The starting design, a 68-residue minibinder, sat against an (R)-specific enoyl-CoA hydratase from the Bacteroidota/Chlorobiota group, with its first strand paired to a target strand and its first helix resting alongside. All structures and effects on binding described here came from computational prediction, not from laboratory measurement.

Target sequence: MLKVGDTYEMPFSLTQEQVNAFAELSGDKNPVHIDATFAANTSFKKPIVHGIFSAAIFSRILGTIFPGDGTIYLGQTLQFKRPVYPGEDYQARVEVVSLDGRSSATITTVLTHVATGKAVIEGEAKVMHKELIP

Starting binder sequence: DDDDEAFDPTLTVRNEPSKDGGPDKISAEATLRDKKTGKTTVVFRGDVRGSAAEALELLAAASNALEA

Predicted structure:
Amino acid sequence: MLKVGDTYEMPFSLTQEQVNAFAELSGDKNPVHIDATFAANTSFKKPIVHGIFSAAIFSRILGTIFPGDGTIYLGQTLQFKRPVYPGEDYQARVEVVSLDGRSSATITTVLTHVATGKAVIEGEAKVMHKELIP
Amino acid sequence: DDDDEAFDPTLTVRNEPSKDGGPDKISAEATLRDKKTGKTTVVFRGDVRGSAAEALELLAAASNALEA
Repeated sequence: MLKVGDTYEMPFSLTQEQVNAFAELSGDKNPVHIDATFAANTSFKKPIVHGIFSAAIFSRILGTIFPGDGTIYLGQTLQFKRPVYPGEDYQARVEVVSLDGRSSATITTVLTHVATGKAVIEGEAKVMHKELIP
Repeated sequence: DDDDEAFDPTLTVRNEPSKDGGPDKISAEATLRDKKTGKTTVVFRGDVRGSAAEALELLAAASNALEA
């Protein structure tokens, strides 16, 4: 049974090949994500992961791990603080910050760059689970 | 470059499940917040009640609006 203050975290990393595959799947082929020469001429200096693709880790955690199977994902806000780079290591962390007593929770979702300790994505998810959330 | 950090981009996604087994309503709003003034501008707003493919297209459009 989920409680305020409960947390879960796991490592997260994407390869350039996974980013290229997402570009094909989504149709978002902006060269800043897939063309190293183009990206070298931006302030990013190398390709960056699509913001929305970087946030998929939260869907994976919430829907399959914590709370787990059967979680209904009602909403998500995402602030893209810093770029996410393929091949670098990140840590995803979620924390239950409120429960409404009607099987719904508000959960903070943060992606942190391991090498610098800085948050690259911050946000909140709203989820429901009839059995696991009071 | 200062222009790359002039705004804080935010994506808000909401999912409204259908009560009768029809498709969920997915809505997305993309905003840019000016770091100097705190003013927020909506650069994309949309919703769809349709397939997963249609929802992905909506999210991609919202994301593209933030990549200007």

Along the binder's strand, Pro9, Leu11, Val13 and Asn15 made backbone hydrogen bonds with target Phe80, Leu78, Gln76 and Leu74, respectively. From the binder's helix, Leu56 lay against target Leu25 and Ser26, Ser63 against target Ile52, Asn64 against target Asp28, and Leu66 against target Phe80. This design was the first reference, the running best against which each trial was compared.

The first trial made the strand edits Leu11Ile + Thr12His, where the leucine touched target Phe80 and the threonine touched target Thr77. The change was predicted to be roughly neutral for binding and was not kept. Both new residues reproduced the old contacts, suggesting that another branched hydrophobic side chain of equal size could serve at position 11.

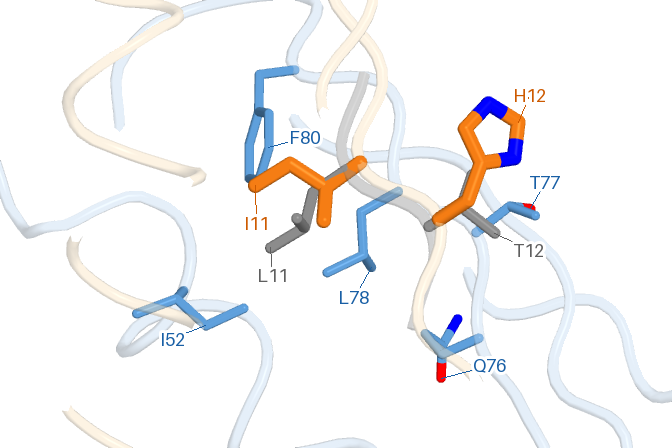
Leu11Ile + Thr12His beside target Thr77, Leu78 and Phe80, with old side chains in gray, new ones in orange and target residues in blue. Only one of the repeated predictions is pictured each time, with dashes for its possible hydrogen bonds; a bond that most other predictions lack is treated as absent in the text.

The second trial, Leu11Ala, altered the same leucine beside target Phe80. Predicted affinity fell steeply, and the reference stood. The variant could not be placed on the target with confidence. Since isoleucine had been tolerated, the likely cause was the loss of hydrophobic bulk against the aromatic ring.

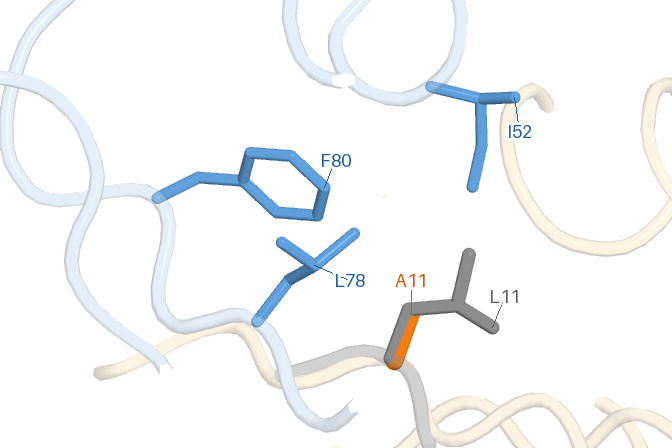
Leu11Ala with target Ile52, Leu78 and Phe80.

In the third trial, Arg14Met replaced a strand residue that only grazed target Leu74 and Gly75. The variant's modelled affinity was about maintained, and the edit was set aside. Methionine was just as peripheral, so the positive charge apparently contributed little there.

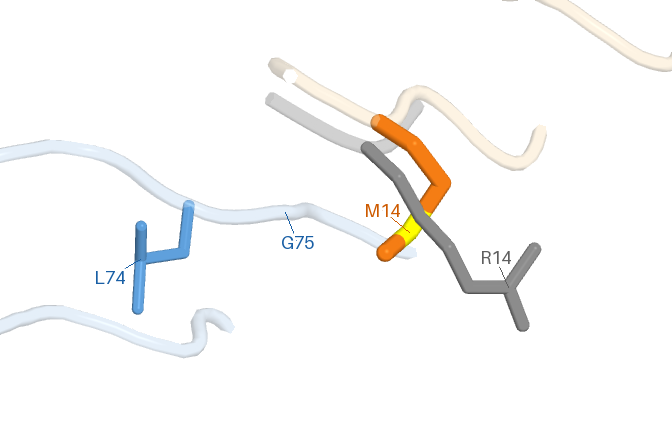
Arg14Met with target Leu74 and Gly75.

The fourth trial, Thr12Val + Arg14Thr, changed the residue lying on target Thr77 and the one skimming target Leu74 and Gly75. With these edits introduced, predicted binding held about steady, leaving the reference in place. The contacts also persisted. Valine resembles threonine in shape but has no hydroxyl, which suggested that this group was dispensable at position 12.

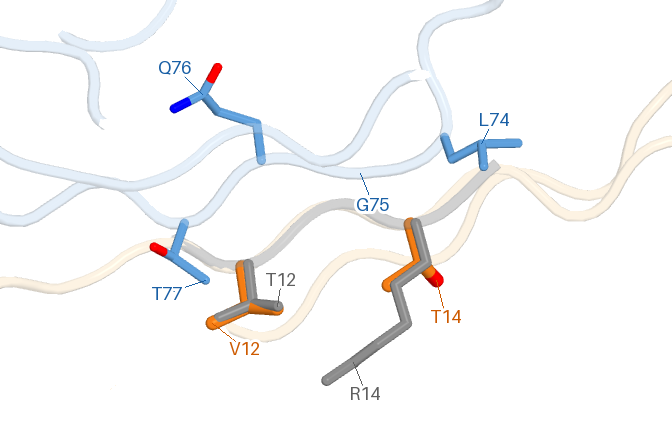
Thr12Val + Arg14Thr with target Leu74, Gly75, Gln76 and Thr77.

The fifth trial applied Ala68Phe to the binder's terminal residue, which had no lasting contact with the target. The change helped predicted binding, and the variant became the reference. The new ring settled against target Phe80, while binder Asp8 and Ala60 gained contacts with target Gln79 and Asp28, respectively. Phenylalanine probably extended the hydrophobic cluster that binder Leu11 and Leu66 formed around the target's ring.

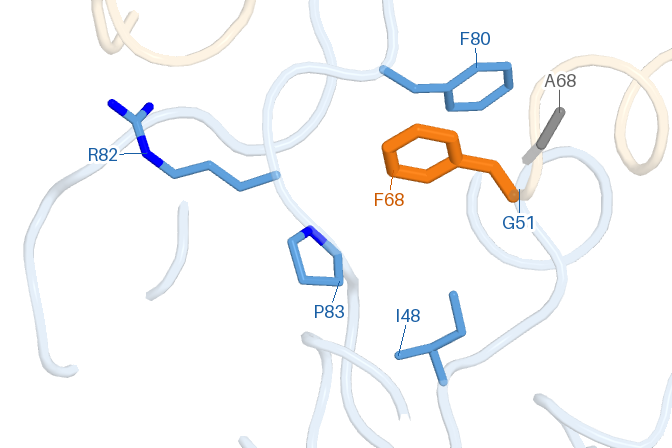
Ala68Phe with target Gly51, Phe80 and Pro83, the old binder laid onto the new pose.

The sixth trial made Leu56Val + Ser63Arg in the helix. In the reference, Leu56 nestled against target Phe22, Leu25 and Ser26, while Ser63 touched target Ile52 and hydrogen-bonded to the backbone of target Gly51 and Ile52. Predicted affinity dropped sharply, and both edits were discarded. No reliable bound arrangement emerged. Valine may have been too short for its patch, or arginine too large for the serine's site, but the two effects could not be separated.

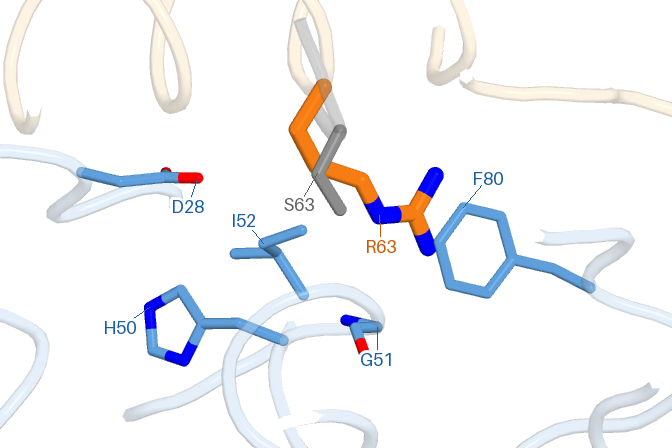
Ser63Arg with target Asp28, His50, Gly51 and Ile52.

In the seventh trial, Val13His + Leu56Thr replaced the valine paired with the backbone of target Gln76 and the leucine on target Phe22, Leu25 and Ser26. The variant's computed affinity decreased greatly, so the reference remained. Its position on the target was uncertain. Both trials that shortened Leu56 had fared badly, consistent with a need for its hydrophobic reach, although each had included another edit.

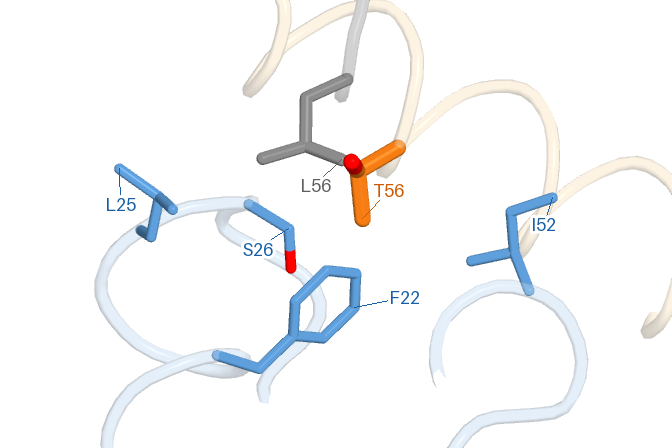
Leu56Thr with target Phe22, Leu25 and Ser26, the variant laid onto the earlier design's pose.

The eighth trial was Asp8Thr + Leu59Tyr. The strand aspartate hydrogen-bonded to target Gln79, and the helix leucine leaned on target Ile52. Introducing the pair gave looser predicted binding, and it was not retained. Thr8 touched target Gln79 without the hydrogen bond, and Tyr59 scarcely met target Ile52. Among other shifts, binder Asn15 lost its bond to the backbone of target Tyr73. The bulky tyrosine may have fitted poorly and disturbed the neighbouring strand.

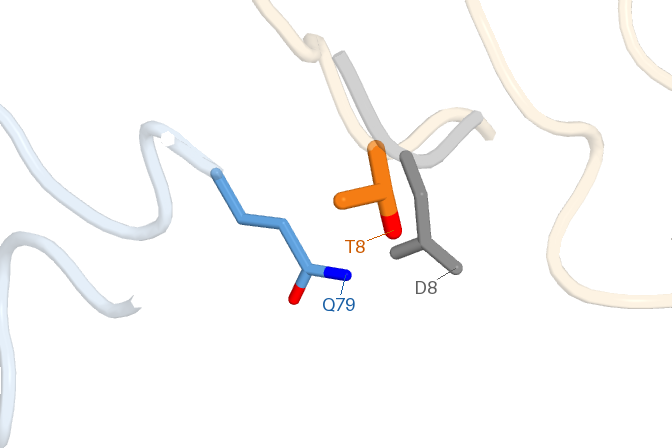
Asp8Thr with target Gln79.

The ninth trial, Glu57Arg, reversed the charge of a helix residue in marginal contact with target Ser26. The change was predicted to help binding and was carried into the reference. Arginine remained marginal, and binder Ala60 lost its contact with target Asp28, so the contacts did not explain the gain. One possibility was reduced long-range repulsion between the acidic binder and that aspartate.

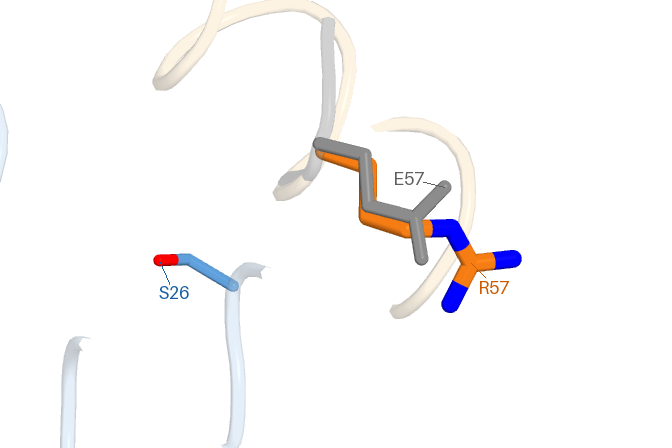
Glu57Arg with target Ser26.

The tenth trial, Leu11Met + Phe68Glu, altered residues that both lay against target Phe80, the leucine also touching target Leu78. Predicted affinity went down by a wide margin, and neither edit was kept. Met11 held its backbone bond and reached target Ile52 and Phe80, whereas Glu68 found no stable partner. Exchanging an aromatic ring for a charge plausibly weakened the cluster, though the flexible methionine may have shared the responsibility.

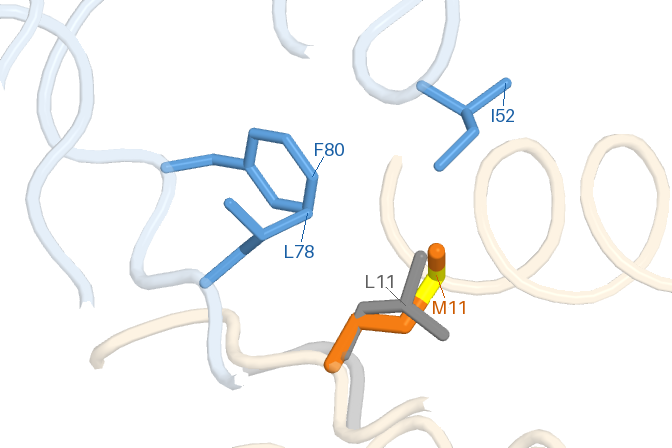
Leu11Met with target Ile52, Leu78 and Phe80.

In the eleventh trial, Glu5Met + Val13Ile changed a loop residue with no consistent contact and the valine bonded to the backbone of target Gln76. The variant's predicted affinity increased, making it the reference. Ile13 kept the bond and also pressed against target Gln76, while Met5 brushed target Phe80 and Lys81. Fuller packing along the strand, a less acidic loop, or both could have been responsible.

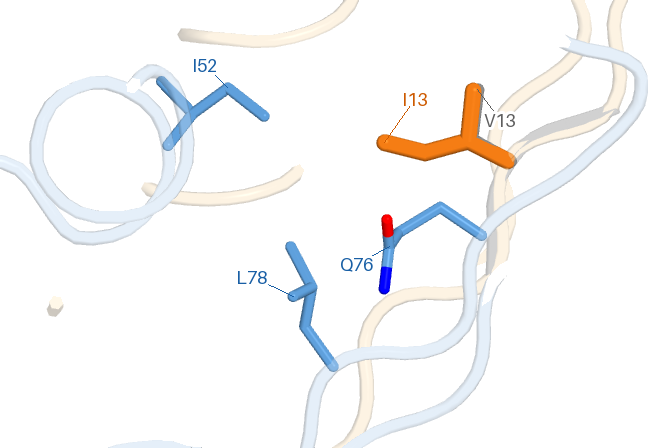
Val13Ile with target Ile52, Gln76 and Leu78.

The twelfth trial, Pro9Trp + Thr12Asp, replaced the proline paired with the backbone of target Phe80 and the threonine on target Thr77. With both introduced, modelled binding was much looser, and the reference was unchanged. Trp9 preserved the backbone bond, but Asp12 hardly reached target Gln76 and Thr77. Aspartate suits strands less well than the histidine and valine tolerated earlier, and losing proline's rigidity may also have been costly.

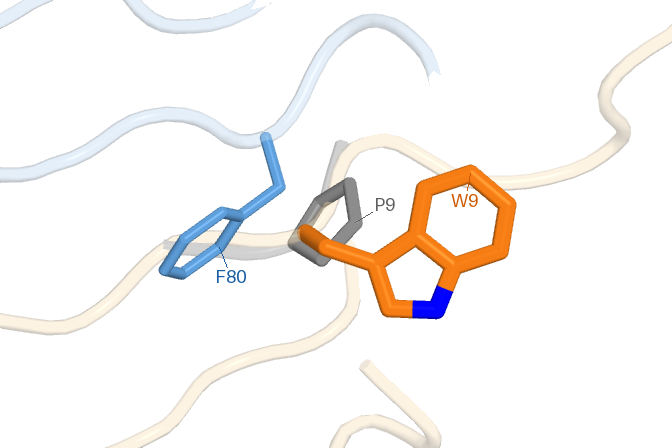
Pro9Trp with target Phe80.

The thirteenth trial made Asp8Thr + Glu67Gly. The aspartate hydrogen-bonded to target Gln79, and the loop glutamate lay at the fringe of target Phe44 and Ile48. The change helped computed binding, and both edits entered the reference. Thr8 rested on target Gln79, Gly67 stayed peripheral, and binder Met5 now packed against target Lys81. Glycine may have relaxed the tail or removed an unfavorable charge. Because Asp8Thr had appeared in both a loss and a gain, its partner edits probably mattered, although the references also differed.

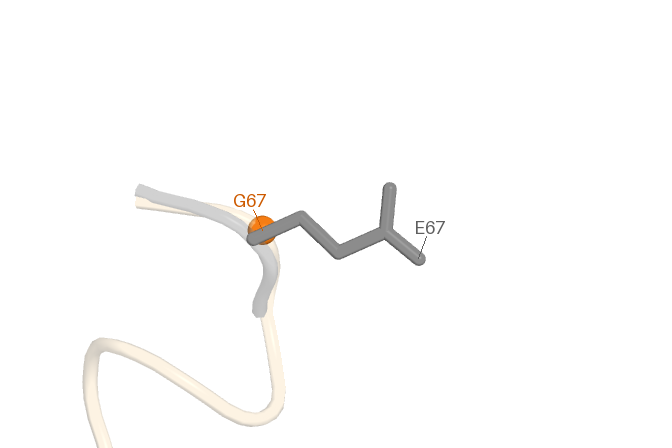
Glu67Gly, with no target residue near enough to be drawn.

The fourteenth trial, Ile13Phe + Leu66Phe, changed the strand residue against target Gln76 and the helix residue against target Phe80. Predicted affinity fell a long way, and the edits were dropped. Phe13 touched target Tyr73 and Gln76, and Phe66 still met target Phe80, but binder Leu11 lost its packing with target Leu78. Despite some added contacts, the larger rings may have crowded a closely fitted interface.

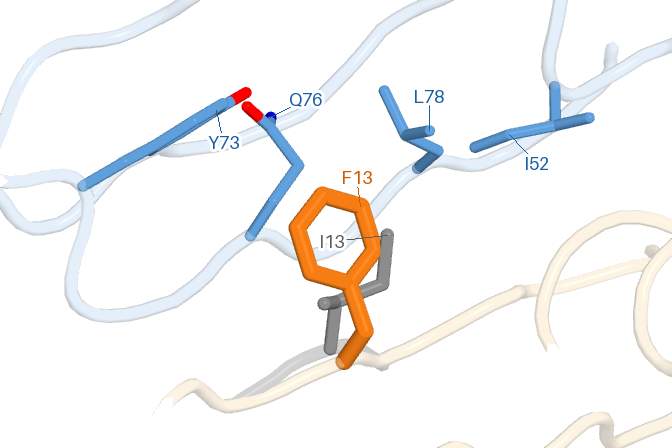
Ile13Phe with target Ile52, Tyr73, Gln76 and Leu78.

In the fifteenth trial, Leu59Ala + Asn64Ser shortened two helix residues. The leucine touched target Ile52, while the asparagine lay on target Asp28 and hydrogen-bonded to target Asn30. The variant's expected affinity decreased, and it was not adopted. Ala59 still met target Ile52, but Ser64 lost the hydrogen bond, and binder Ile13 no longer packed against target Gln76. Reduced reach at either edited position could have explained the decline.

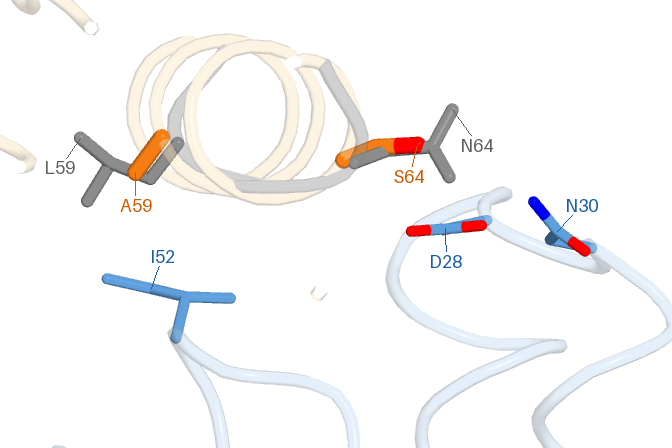
Leu59Ala + Asn64Ser with target Asp28, Asn30 and Ile52.

The sixteenth trial, Asn64Thr, changed only the asparagine contacting target Asp28 and Asn30. Introducing it loosened predicted binding, so the reference stood. Threonine hydrogen-bonded to target Asp28 instead of target Asn30. Together with the serine variant, this suggested that the site suited asparagine's longer, amide-bearing side chain.

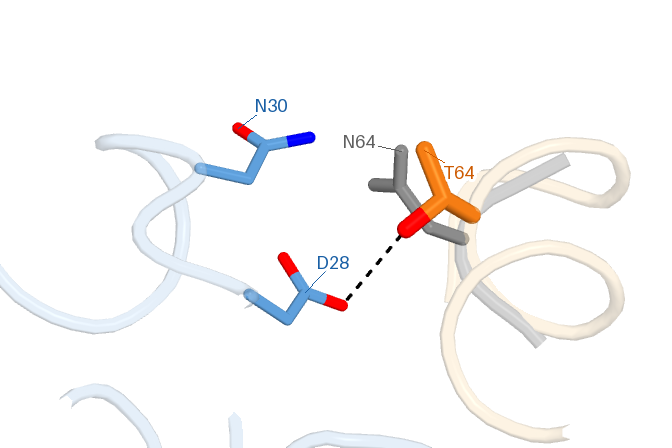
Asn64Thr with target Asp28 and Asn30.

The best design of the series was that of the thirteenth trial, carrying Glu5Met + Asp8Thr + Val13Ile + Glu57Arg + Glu67Gly + Ala68Phe. Its predicted binding ranked far above that of the start. Its confidently modelled interface also included a salt bridge from binder Asp2 to target Arg82 and a backbone hydrogen bond from binder Phe68 to target Gly51.

Final binder sequence: DDDDMAFTPTLTIRNEPSKDGGPDKISAEATLRDKKTGKTTVVFRGDVRGSAAEALRLLAAASNALGF

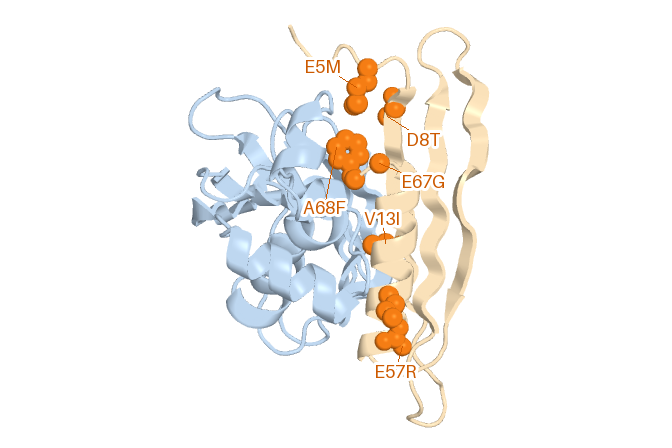
The whole final complex, with the target in pale blue, the binder in pale orange and side chains that differ from the start as orange spheres.

Overall, the predictions favored a binder that paired strand positions 9, 11, 13 and 15 with the target's backbone from Leu74 to Phe80. They favored surrounding target Phe80 with hydrophobic side chains: leucine or isoleucine at binder position 11, leucine at 66 and phenylalanine at 68. In the helix, they preferred asparagine at 64, facing target Asp28 and Asn30, and arginine over glutamate at 57. With less certainty, since the edits came in pairs, they supported isoleucine at 13, leucines at 56 and 59 against target Leu25 and Ile52, serine at 63 against the target's backbone, and uncharged residues at 5 and 67. Binder positions 12 and 14 allowed some variety. The clearest things to avoid were a very small side chain at 11 and a shorter one at 64. Paired edits also cautioned against shortening Leu56, adding bulk at 9, 59 or 63, placing aromatic rings at 13 and 66, and putting acidic residues at 12 or 68.